User: The target is KLTH0E05720p from Lachancea, possibly just one domain of it: MIPLGEFREQLQALIPVLQLWPKCLSVHASLNGEALIGLAEHPTLAFYTYEFEIGYSQTYQEPRLIFKIWEATTEQGAELQRPCFPADLSRLMNVQDFSIGLDHLHEARKDSWFSVHACDTSHIVGSVKHHYLKRWASVYLSLFDPCFSNTYLFVDDV

The starting design is a 66-residue minibinder: QALILTPEQKEFEAELLRRIKTSDDLEAVRRWLAGNAHKLGRSPNARNFIFRAFRILRAEMARRAQ

The two are predicted to dock like this:
């Protein structure tokens, strides 16, 4: 668990770290500073892109991951991006340690997003608040890129 | 439909090309691109533009690696 104030501070520190992630196409904070919004390529399937959001659950006092999958198609020389909702996510990502559901009505966005729950977040991430969001991201963002390196998450700012 | 660039997208692409042309460090250009692309919006058209921008940059990275 992490307080909202600590989450907001660590979220700001995470943004430049995620820019070092080679598959990261875009990363920024929401206007209220309570969510990180990112866009990342699939590591091997170049037609797929993840749009993800690291938000905060006030109820559980912890970060939350939601995402949408975009599929690129080519029609007469033009690339088009369309949302895709595959029934079997195991063809795109390693879901073994995660419970992933589809939320058909995301209140803030009024569309469908996948929601992610790790089976034992408190055990995996621990209770130490220092670098909490970096440890959390090392677990959860591996869903999008199994080669995600912790090296990028602990780059010395000095 | 073919990707039609908005005026804002055309300006952004021109700035990207300028940074590519003048930079000795294309990884710094990639980080700039990742930090700034969101300013063009979140529509499917904006997503398509982001992919175009990264392909332009990666093509130049590959050319310089030869």
């Amino acid at each position: 668990m992490i307080p909202l104030g600590e989450f907001r501070e660590q979220l700001q520190a995470l943004i430049p770290v995620l820019q070092l992630w080679p598959k990261c196409l875009s990363v920024h904070a929401s206007l209220n500073g309570e969510a990180l919004i990112g866009l990342a390529e699939h590591p091997t399937l170049a037609f797929y892109t993840y749009e993800f959001e690291i938000g905060y659950s006030q109820t559980y006092q912890e970060p939350r991951l939601i995402f949408k999958i975009w599929e690129a198609t080519t029609e007469q020389g033009a690339e088009l991006q369309r949302p895709c909702f595959p029934a079997d996510l195991s063809r795109l990502m390693n879901v073994q340690d995660f419970s992933i559901g589809l939320d058909h009505l995301h209140e803030a966005r009024k569309d469908s997003w996948f929601s992610v729950h790790a089976c034992d977040t408190s055990h995996i991430v621990g209770s130490v608040k220092h670098h909490y969001l970096k440890r959390w991201a090392s677990v959860y963002l591996s869903l999008f890129d199994p080669c995600f390196s912790n090296t990028y998450l602990f780059v010395d700012d000095v | 439909q073919a990707l039609i660039l908005t005026p804002e997208q055309k300006e952004f692409e021109a700035e990207l090309l300028r940074r590519i042309k003048t930079s000795d460090d294309l990884e710094a250009v990639r980080r700039w691109l990742a930090g700034n692309a969101h300013k063009l919006g979140r529509s499917p058209n904006a997503r398509n533009f982001i992919f175009r921008a990264f392909r332009i940059l990666r093509a130049e990275m590959a050319r310089r690696a030869q």

Where does it sit?

Expert: Its second and third helices, and the loop between them, lie against target strands carrying Leu25 to His28, Ile37 to Glu41, Thr49 and Glu51. Target Gln19 and Leu20 flank the site, as do Glu79 and Gln81. All structures and outcomes here come from a computed model and are plausible but unconfirmed by measurement. Each variant is compared with the template, the best design so far.

User: What do A34P and H38Q do together? In helix 2, binder Ala34 makes a backbone hydrogen bond with target Val27, and binder His38 rests on target His28.

Expert: The predicted effect is negative, and the model finds no reliable placement for the binder. Proline lacks a backbone NH and distorts helices, which could disturb the Val27 bond, but either substitution may be responsible.

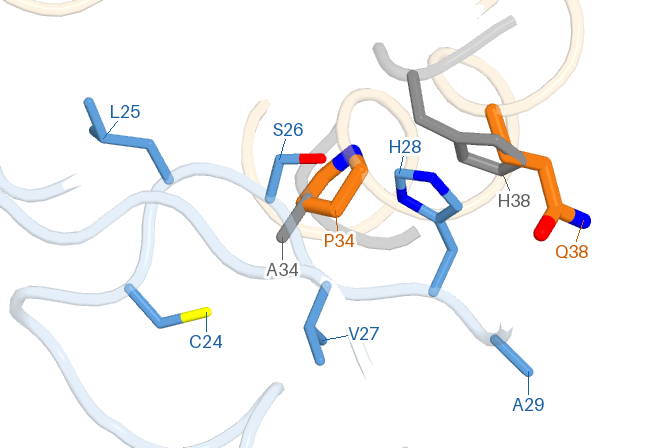
A34P and H38Q by target Cys24 to Ala29, with old side chains gray, new ones orange and target residues blue. Each close-up shows one of several predicted models, with close polar atoms joined by dashes; the description keeps to bonds found in a majority of the models.

User: And N48H? Binder Asn48, in helix 3, touches target Gln81 and hydrogen-bonds to its backbone.

Expert: The predicted effect is neutral, so the template stays. Histidine leans on target Glu79 instead, apparently an even trade.

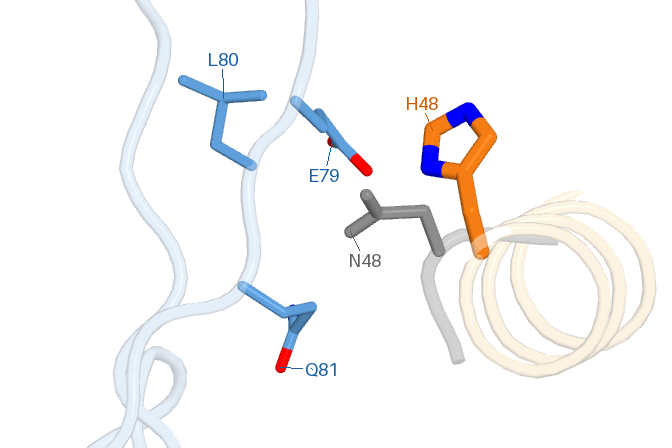
N48H beside target Glu79, Leu80 and Gln81.

User: What about A34Y with R47F? Ala34 has its backbone bond, while binder Arg47 in helix 3 touches target Leu39 and forms a salt bridge with Glu51.

Expert: This pair has a negative predicted effect and leaves the pose uncertain. Tyrosine may crowd the closely approaching backbones, and phenylalanine cannot form a salt bridge; their shares can't be separated.

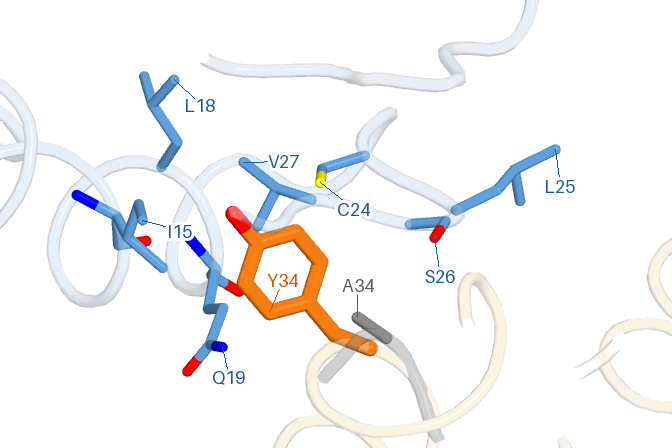
A34Y, overlaid on the template's pose, near target Gln19 and Cys24 to Val27.

User: R42W changes the binder's loop, where Arg42 touches target Ile37 and pairs with Glu51, close to the positive Arg109. What happens?

Expert: The predicted effect is strongly positive, and this variant becomes the template. Tryptophan spreads over target Ser26, His28, Ile37 and Leu39 and hydrogen-bonds to Glu51. Its broad ring probably covers this partly hydrophobic surface better, keeping a polar link without the charge repulsion. Elsewhere, binder Phe51 reaches target Leu39, and binder Arg58 bonds to the backbone of target Pro22.

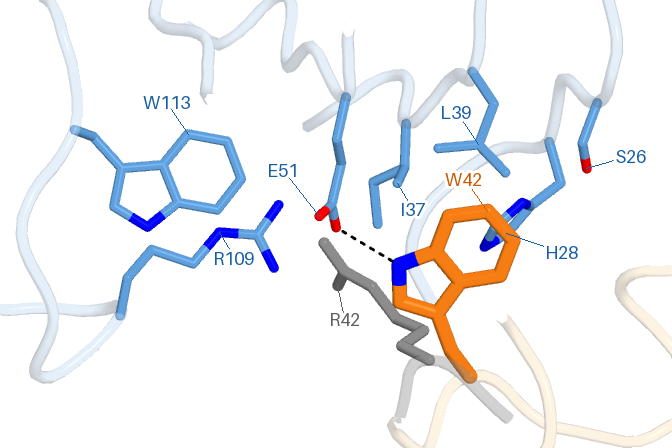
R42W among target Ser26, His28, Ile37, Leu39, Glu51 and Arg109.

User: How does W42N fare, at the tryptophan lying across those strands?

Expert: It has a large negative predicted effect. Asparagine keeps no lasting hold on the target, and binder Arg31 and Phe51 slip off target Leu20 and Leu39. It seems too short and polar to cover the patch.

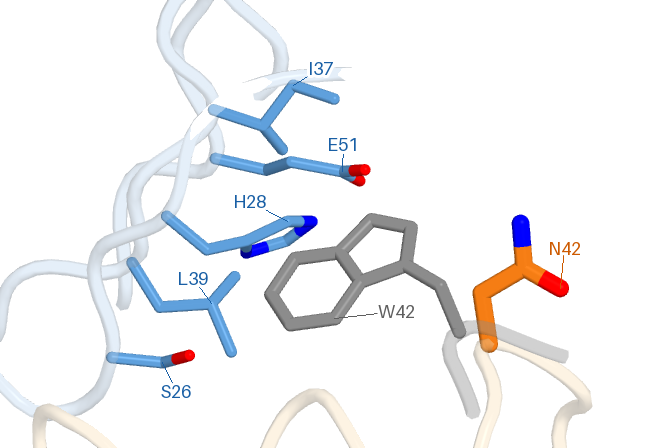
W42N by target Ser26, His28, Ile37, Leu39 and Glu51.

User: What of R58T? Binder Arg58, late in helix 3, pairs with target Glu41 and bonds to the Pro22 backbone.

Expert: Here the predicted effect is strongly negative. Threonine makes no stable target contact, probably because it cannot span the distance to either partner.

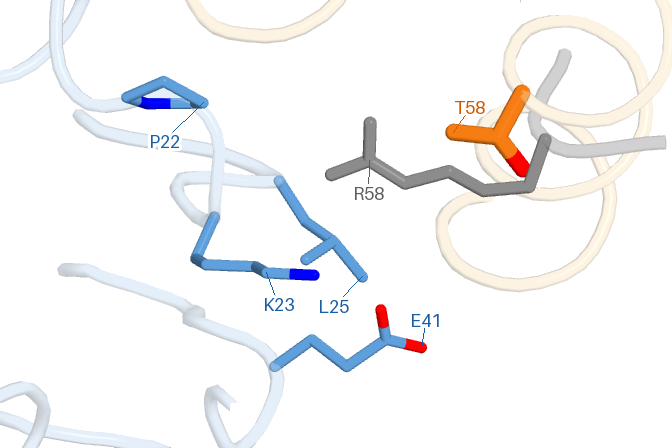
R58T near target Pro22, Lys23, Leu25 and Glu41.

User: Suppose A34S is made alone, at the alanine whose backbone meets target Val27?

Expert: The predicted effect is sharply negative, with no dependable pose. Serine adds only a hydroxyl, so the spot may be very tight, or may rely on alanine's strong preference for a helix.

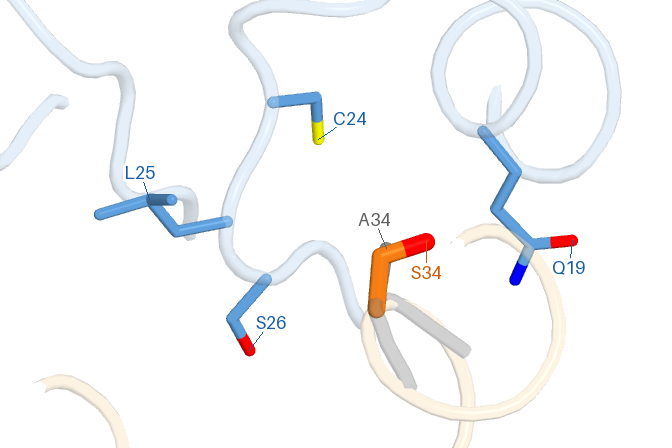
A34S near target Gln19, Cys24, Leu25 and Ser26.

User: And A34L, at that same backbone contact?

Expert: A large negative effect is predicted, and the binder's placement is again unresolved. Leucine is hydrophobic and suits helices, so lack of room is the likelier explanation for both variants.

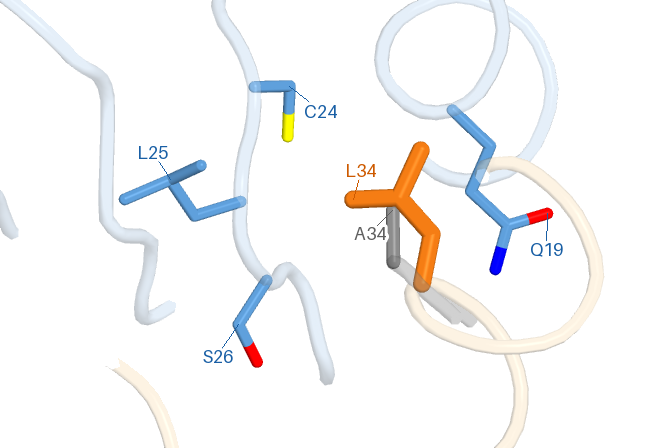
A34L near target Gln19, Cys24, Leu25 and Ser26.

User: What does P44E do? Binder Pro44, at the start of helix 3, has no consistent target contact.

Expert: Its predicted effect is strongly positive, and Glu44 joins the template. The glutamate has no steady partner either, and binder Ile50 loses touch with target Leu39, so contacts don't explain the gain. A negative charge may suit the helix's amino end.

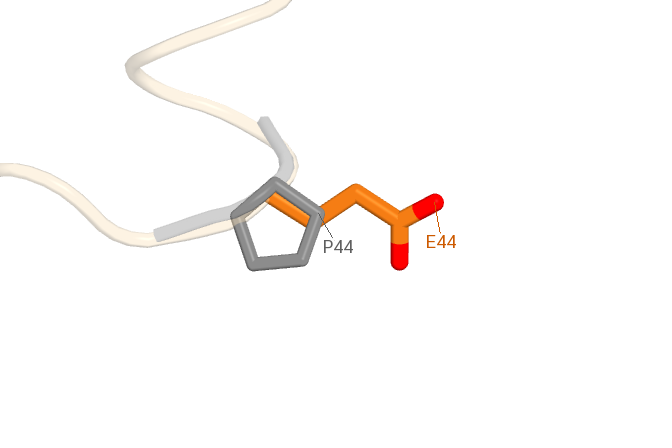
P44E, with no target residue close enough to be drawn.

User: In helix 2, binder Arg30 touches target Pro22 and hydrogen-bonds to the backbones of Gln19, Trp21 and Cys24. What about R30H?

Expert: That substitution is predicted to have a strongly negative effect. Histidine keeps Pro22 and the Cys24 bond but loses Gln19 and Trp21. Arginine's reach and branched hydrogen-bonding tip probably fit this turn of backbone in a way a short ring cannot.

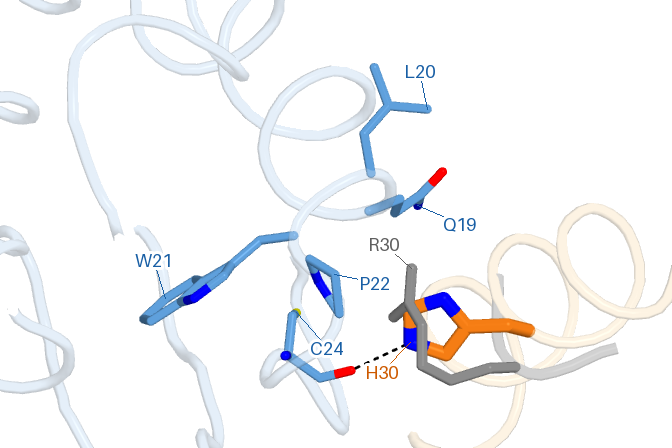
R30H against target Gln19 to Pro22 and Cys24.

User: How about F54R, where binder Phe54 in helix 3 rests on target Leu25?

Expert: The predicted effect is about nil, and the template keeps Phe54. Arginine still lies on Leu25 and adds a salt bridge to target Glu41. Meanwhile binder Phe51 leaves target Leu39 and binder Arg58 loses its Pro22 bond, which may cancel the benefit.

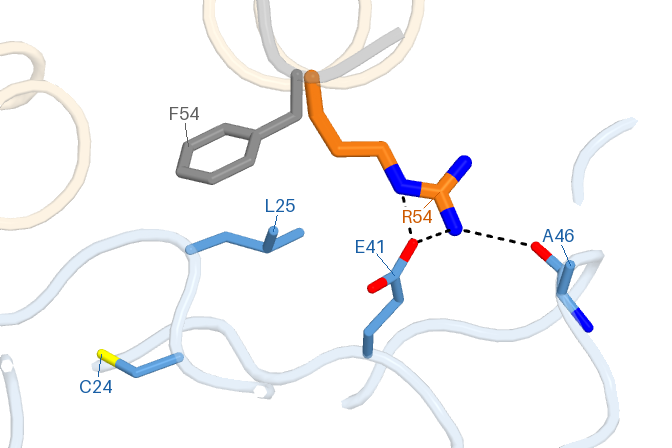
F54R beside target Cys24, Leu25, Glu41 and Ala46.

User: And R47H with F54W? Binder Arg47 now sits near the like charge of target Arg109, and Phe54 is on Leu25.

Expert: Together their predicted effect is strongly negative. His47 touches target Leu39 and Trp70 and bonds to Gln81, while Trp54 rests on Leu25 and bonds to its backbone. But binder Arg30 lets go of target Trp21, Pro22 and Cys24. The new contacts may shift the binder at that anchor's expense, though neither substitution can be singled out.

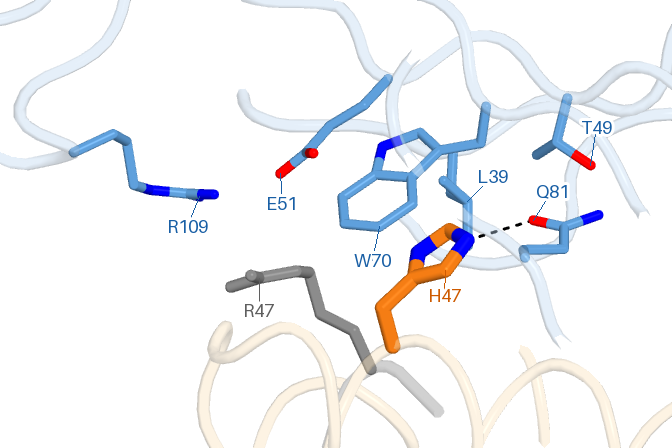
R47H among target Leu39, Glu51, Trp70, Gln81 and Arg109.

User: What happens with G35L and R58Y? Binder Gly35 in helix 2 grazes target Gln19, and Arg58 holds Glu41 and the Pro22 backbone.

Expert: The predicted effect is neutral, and neither is carried forward. Leu35 settles against Gln19, and Tyr58 touches and hydrogen-bonds to Glu41. Unlike threonine, tyrosine reaches the glutamate, so reach may matter more than charge, although Leu35 could be masking a loss.

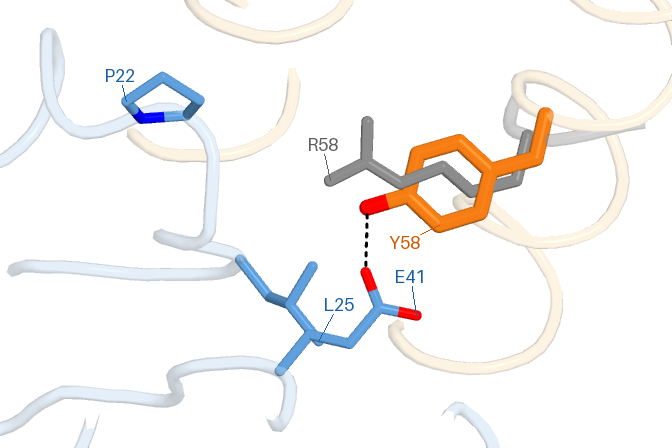
R58Y near target Pro22, Leu25 and Glu41.

User: Binder Arg31, in helix 2, lies along target Gln19 and Leu20. What does R31N do?

Expert: The model predicts a large negative effect and cannot settle on a pose. Asparagine lacks the long aliphatic stem that presumably covers Leu20, and it is also a poorer helix former.

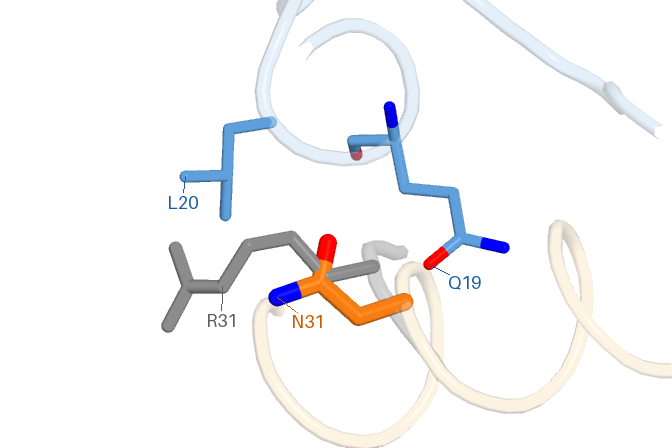
R31N beside target Gln19 and Leu20.

User: What if F51V is combined with F54R? Binder Phe51 in helix 3 touches target Leu25, Leu39, Thr49 and Gln81, and Phe54 touches Leu25.

Expert: The predicted effect is positive, and both enter the template. Val51 touches only Gln81. Arg54 lies on Leu25, pairs with target Glu41 and takes over the Pro22 backbone bond from binder Arg58. Since F54R alone is neutral, valine appears to make the difference, at least alongside Arg54. The smaller side chain may let the helix seat better.

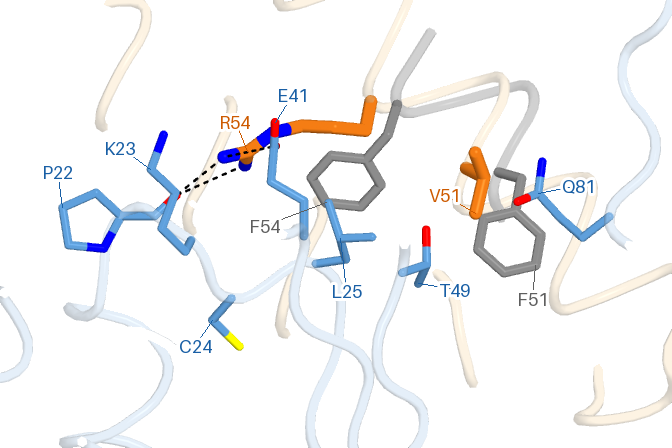
F51V and F54R near target Pro22, Leu25, Glu41, Thr49 and Gln81.

User: And Q1E with W42F? Binder Gln1 makes a backbone bond with target Glu79, while Trp42 covers Ser26, His28 and Ile37 to Leu39 and bonds to Glu51.

Expert: For this variant the predicted effect is strongly negative. Glu1 has no lasting contact, perhaps repelled by Glu79, and binder Leu3 also leaves that residue. Phe42 keeps His28, Ile37 and Leu39 but loses Ser26, Gly38 and the Glu51 bond, for which it has no donor. Either change could contribute.

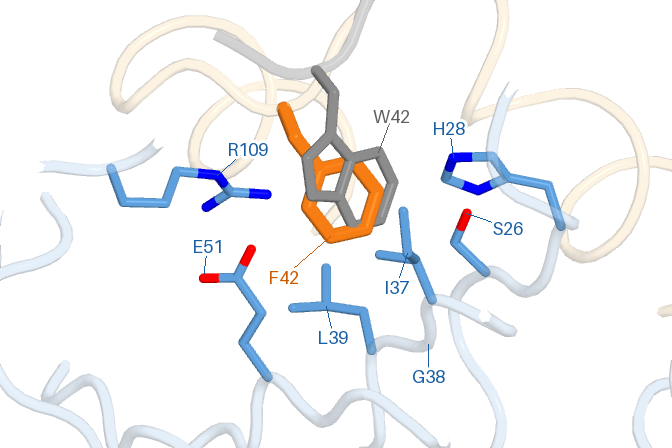
W42F among target Ser26, His28, Ile37 to Leu39 and Glu51.

User: What about W42Y alone, replacing the same ring and its bond to target Glu51?

Expert: A strongly negative effect is predicted. Tyrosine bonds to target Ser26 and touches His28 and Ile37, but gives up Gly38, Leu39 and Glu51. An aromatic ring alone seems insufficient; tryptophan's width and the position of its NH probably both count.

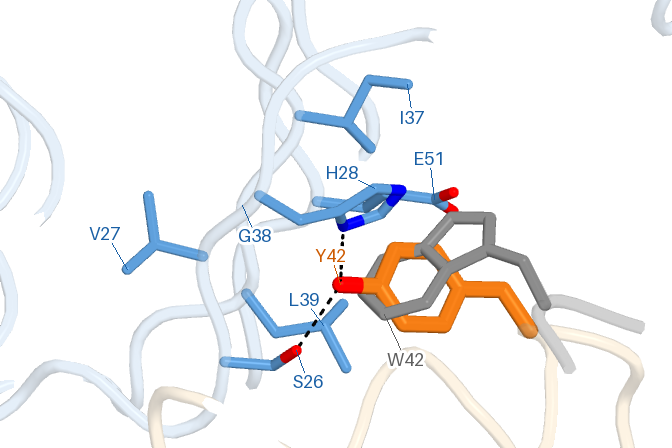
W42Y by target Ser26 to His28, Ile37 to Leu39 and Glu51.

User: Binder Arg52, in helix 3, lies against target Glu79 and forms a salt bridge with it. How does R52A fare?

Expert: Its predicted effect is negative, by a wide margin. Alanine makes no steady contact, and binder Leu3 comes off Glu79. Binder Arg55 picks up a salt bridge there, but apparently cannot replace Arg52 in securing that target loop.

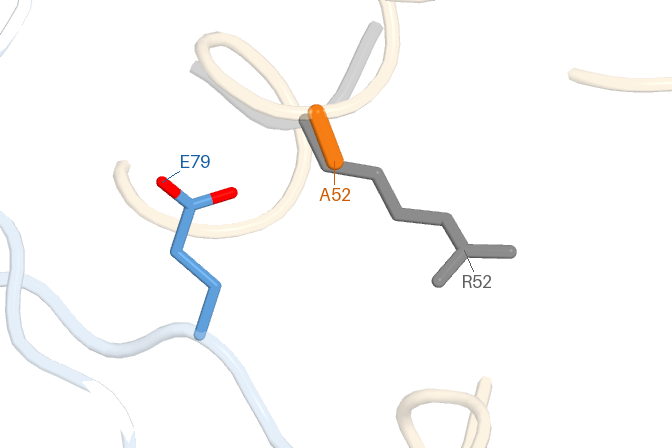
R52A beside target Glu79.

User: What do A34M and H38M do, where Ala34 bonds to the target's Val27 backbone and His38 rests on its His28?

Expert: The predicted effect is strongly negative, and no trustworthy pose emerges. Even flexible methionine may be too big for position 34, though losing the histidine could also matter.

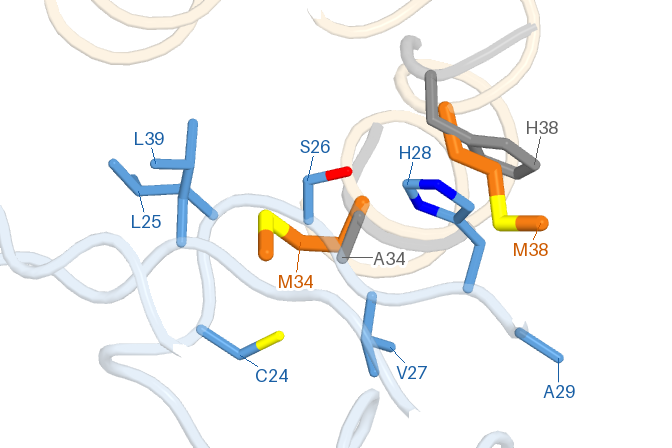
A34M and H38M, overlaid on the template's pose, by target Cys24 to Ala29 and Leu39.

User: Which design is best overall?

Expert: The template carrying R42W, P44E, F51V and F54R, which is predicted to be far better than the start and has a confidently modelled interface: QALILTPEQKEFEAELLRRIKTSDDLEAVRRWLAGNAHKLGWSENARNFIVRARRILRAEMARRAQ

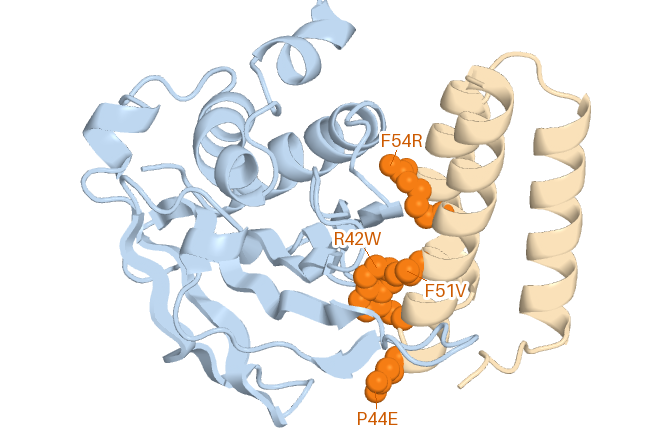
The whole final complex, with the target pale blue, the binder pale orange and side chains that differ from the start as orange spheres.

User: What does this target want from a binder?

Expert: The predictions favor tryptophan at binder position 42, covering target Ser26, His28 and Ile37 to Leu39 while bonding to Glu51. In helix 2 they favor Arg30 against the target's Gln19 to Cys24 backbone, a long Arg31, and a small Ala34 where the backbone meets target Val27.

In helix 3 they favor long side chains that reach the target's glutamates: Arg52 for Glu79, and Arg54 and Arg58 for Glu41, with Arg54 helping when paired with the compact Val51. Glu44 is preferred without any steady target contact, and position 48 tolerates histidine. Binder His38 and Arg47 touch target His28 and Glu51 respectively, but neither is changed alone, so their needs are uncertain.

The predictions argue against anything larger than alanine at 34, smaller residues at 42, and short side chains at 30, 31, 52 or 58. They also disfavor new contacts that come at the cost of Arg30's hold on the target backbone.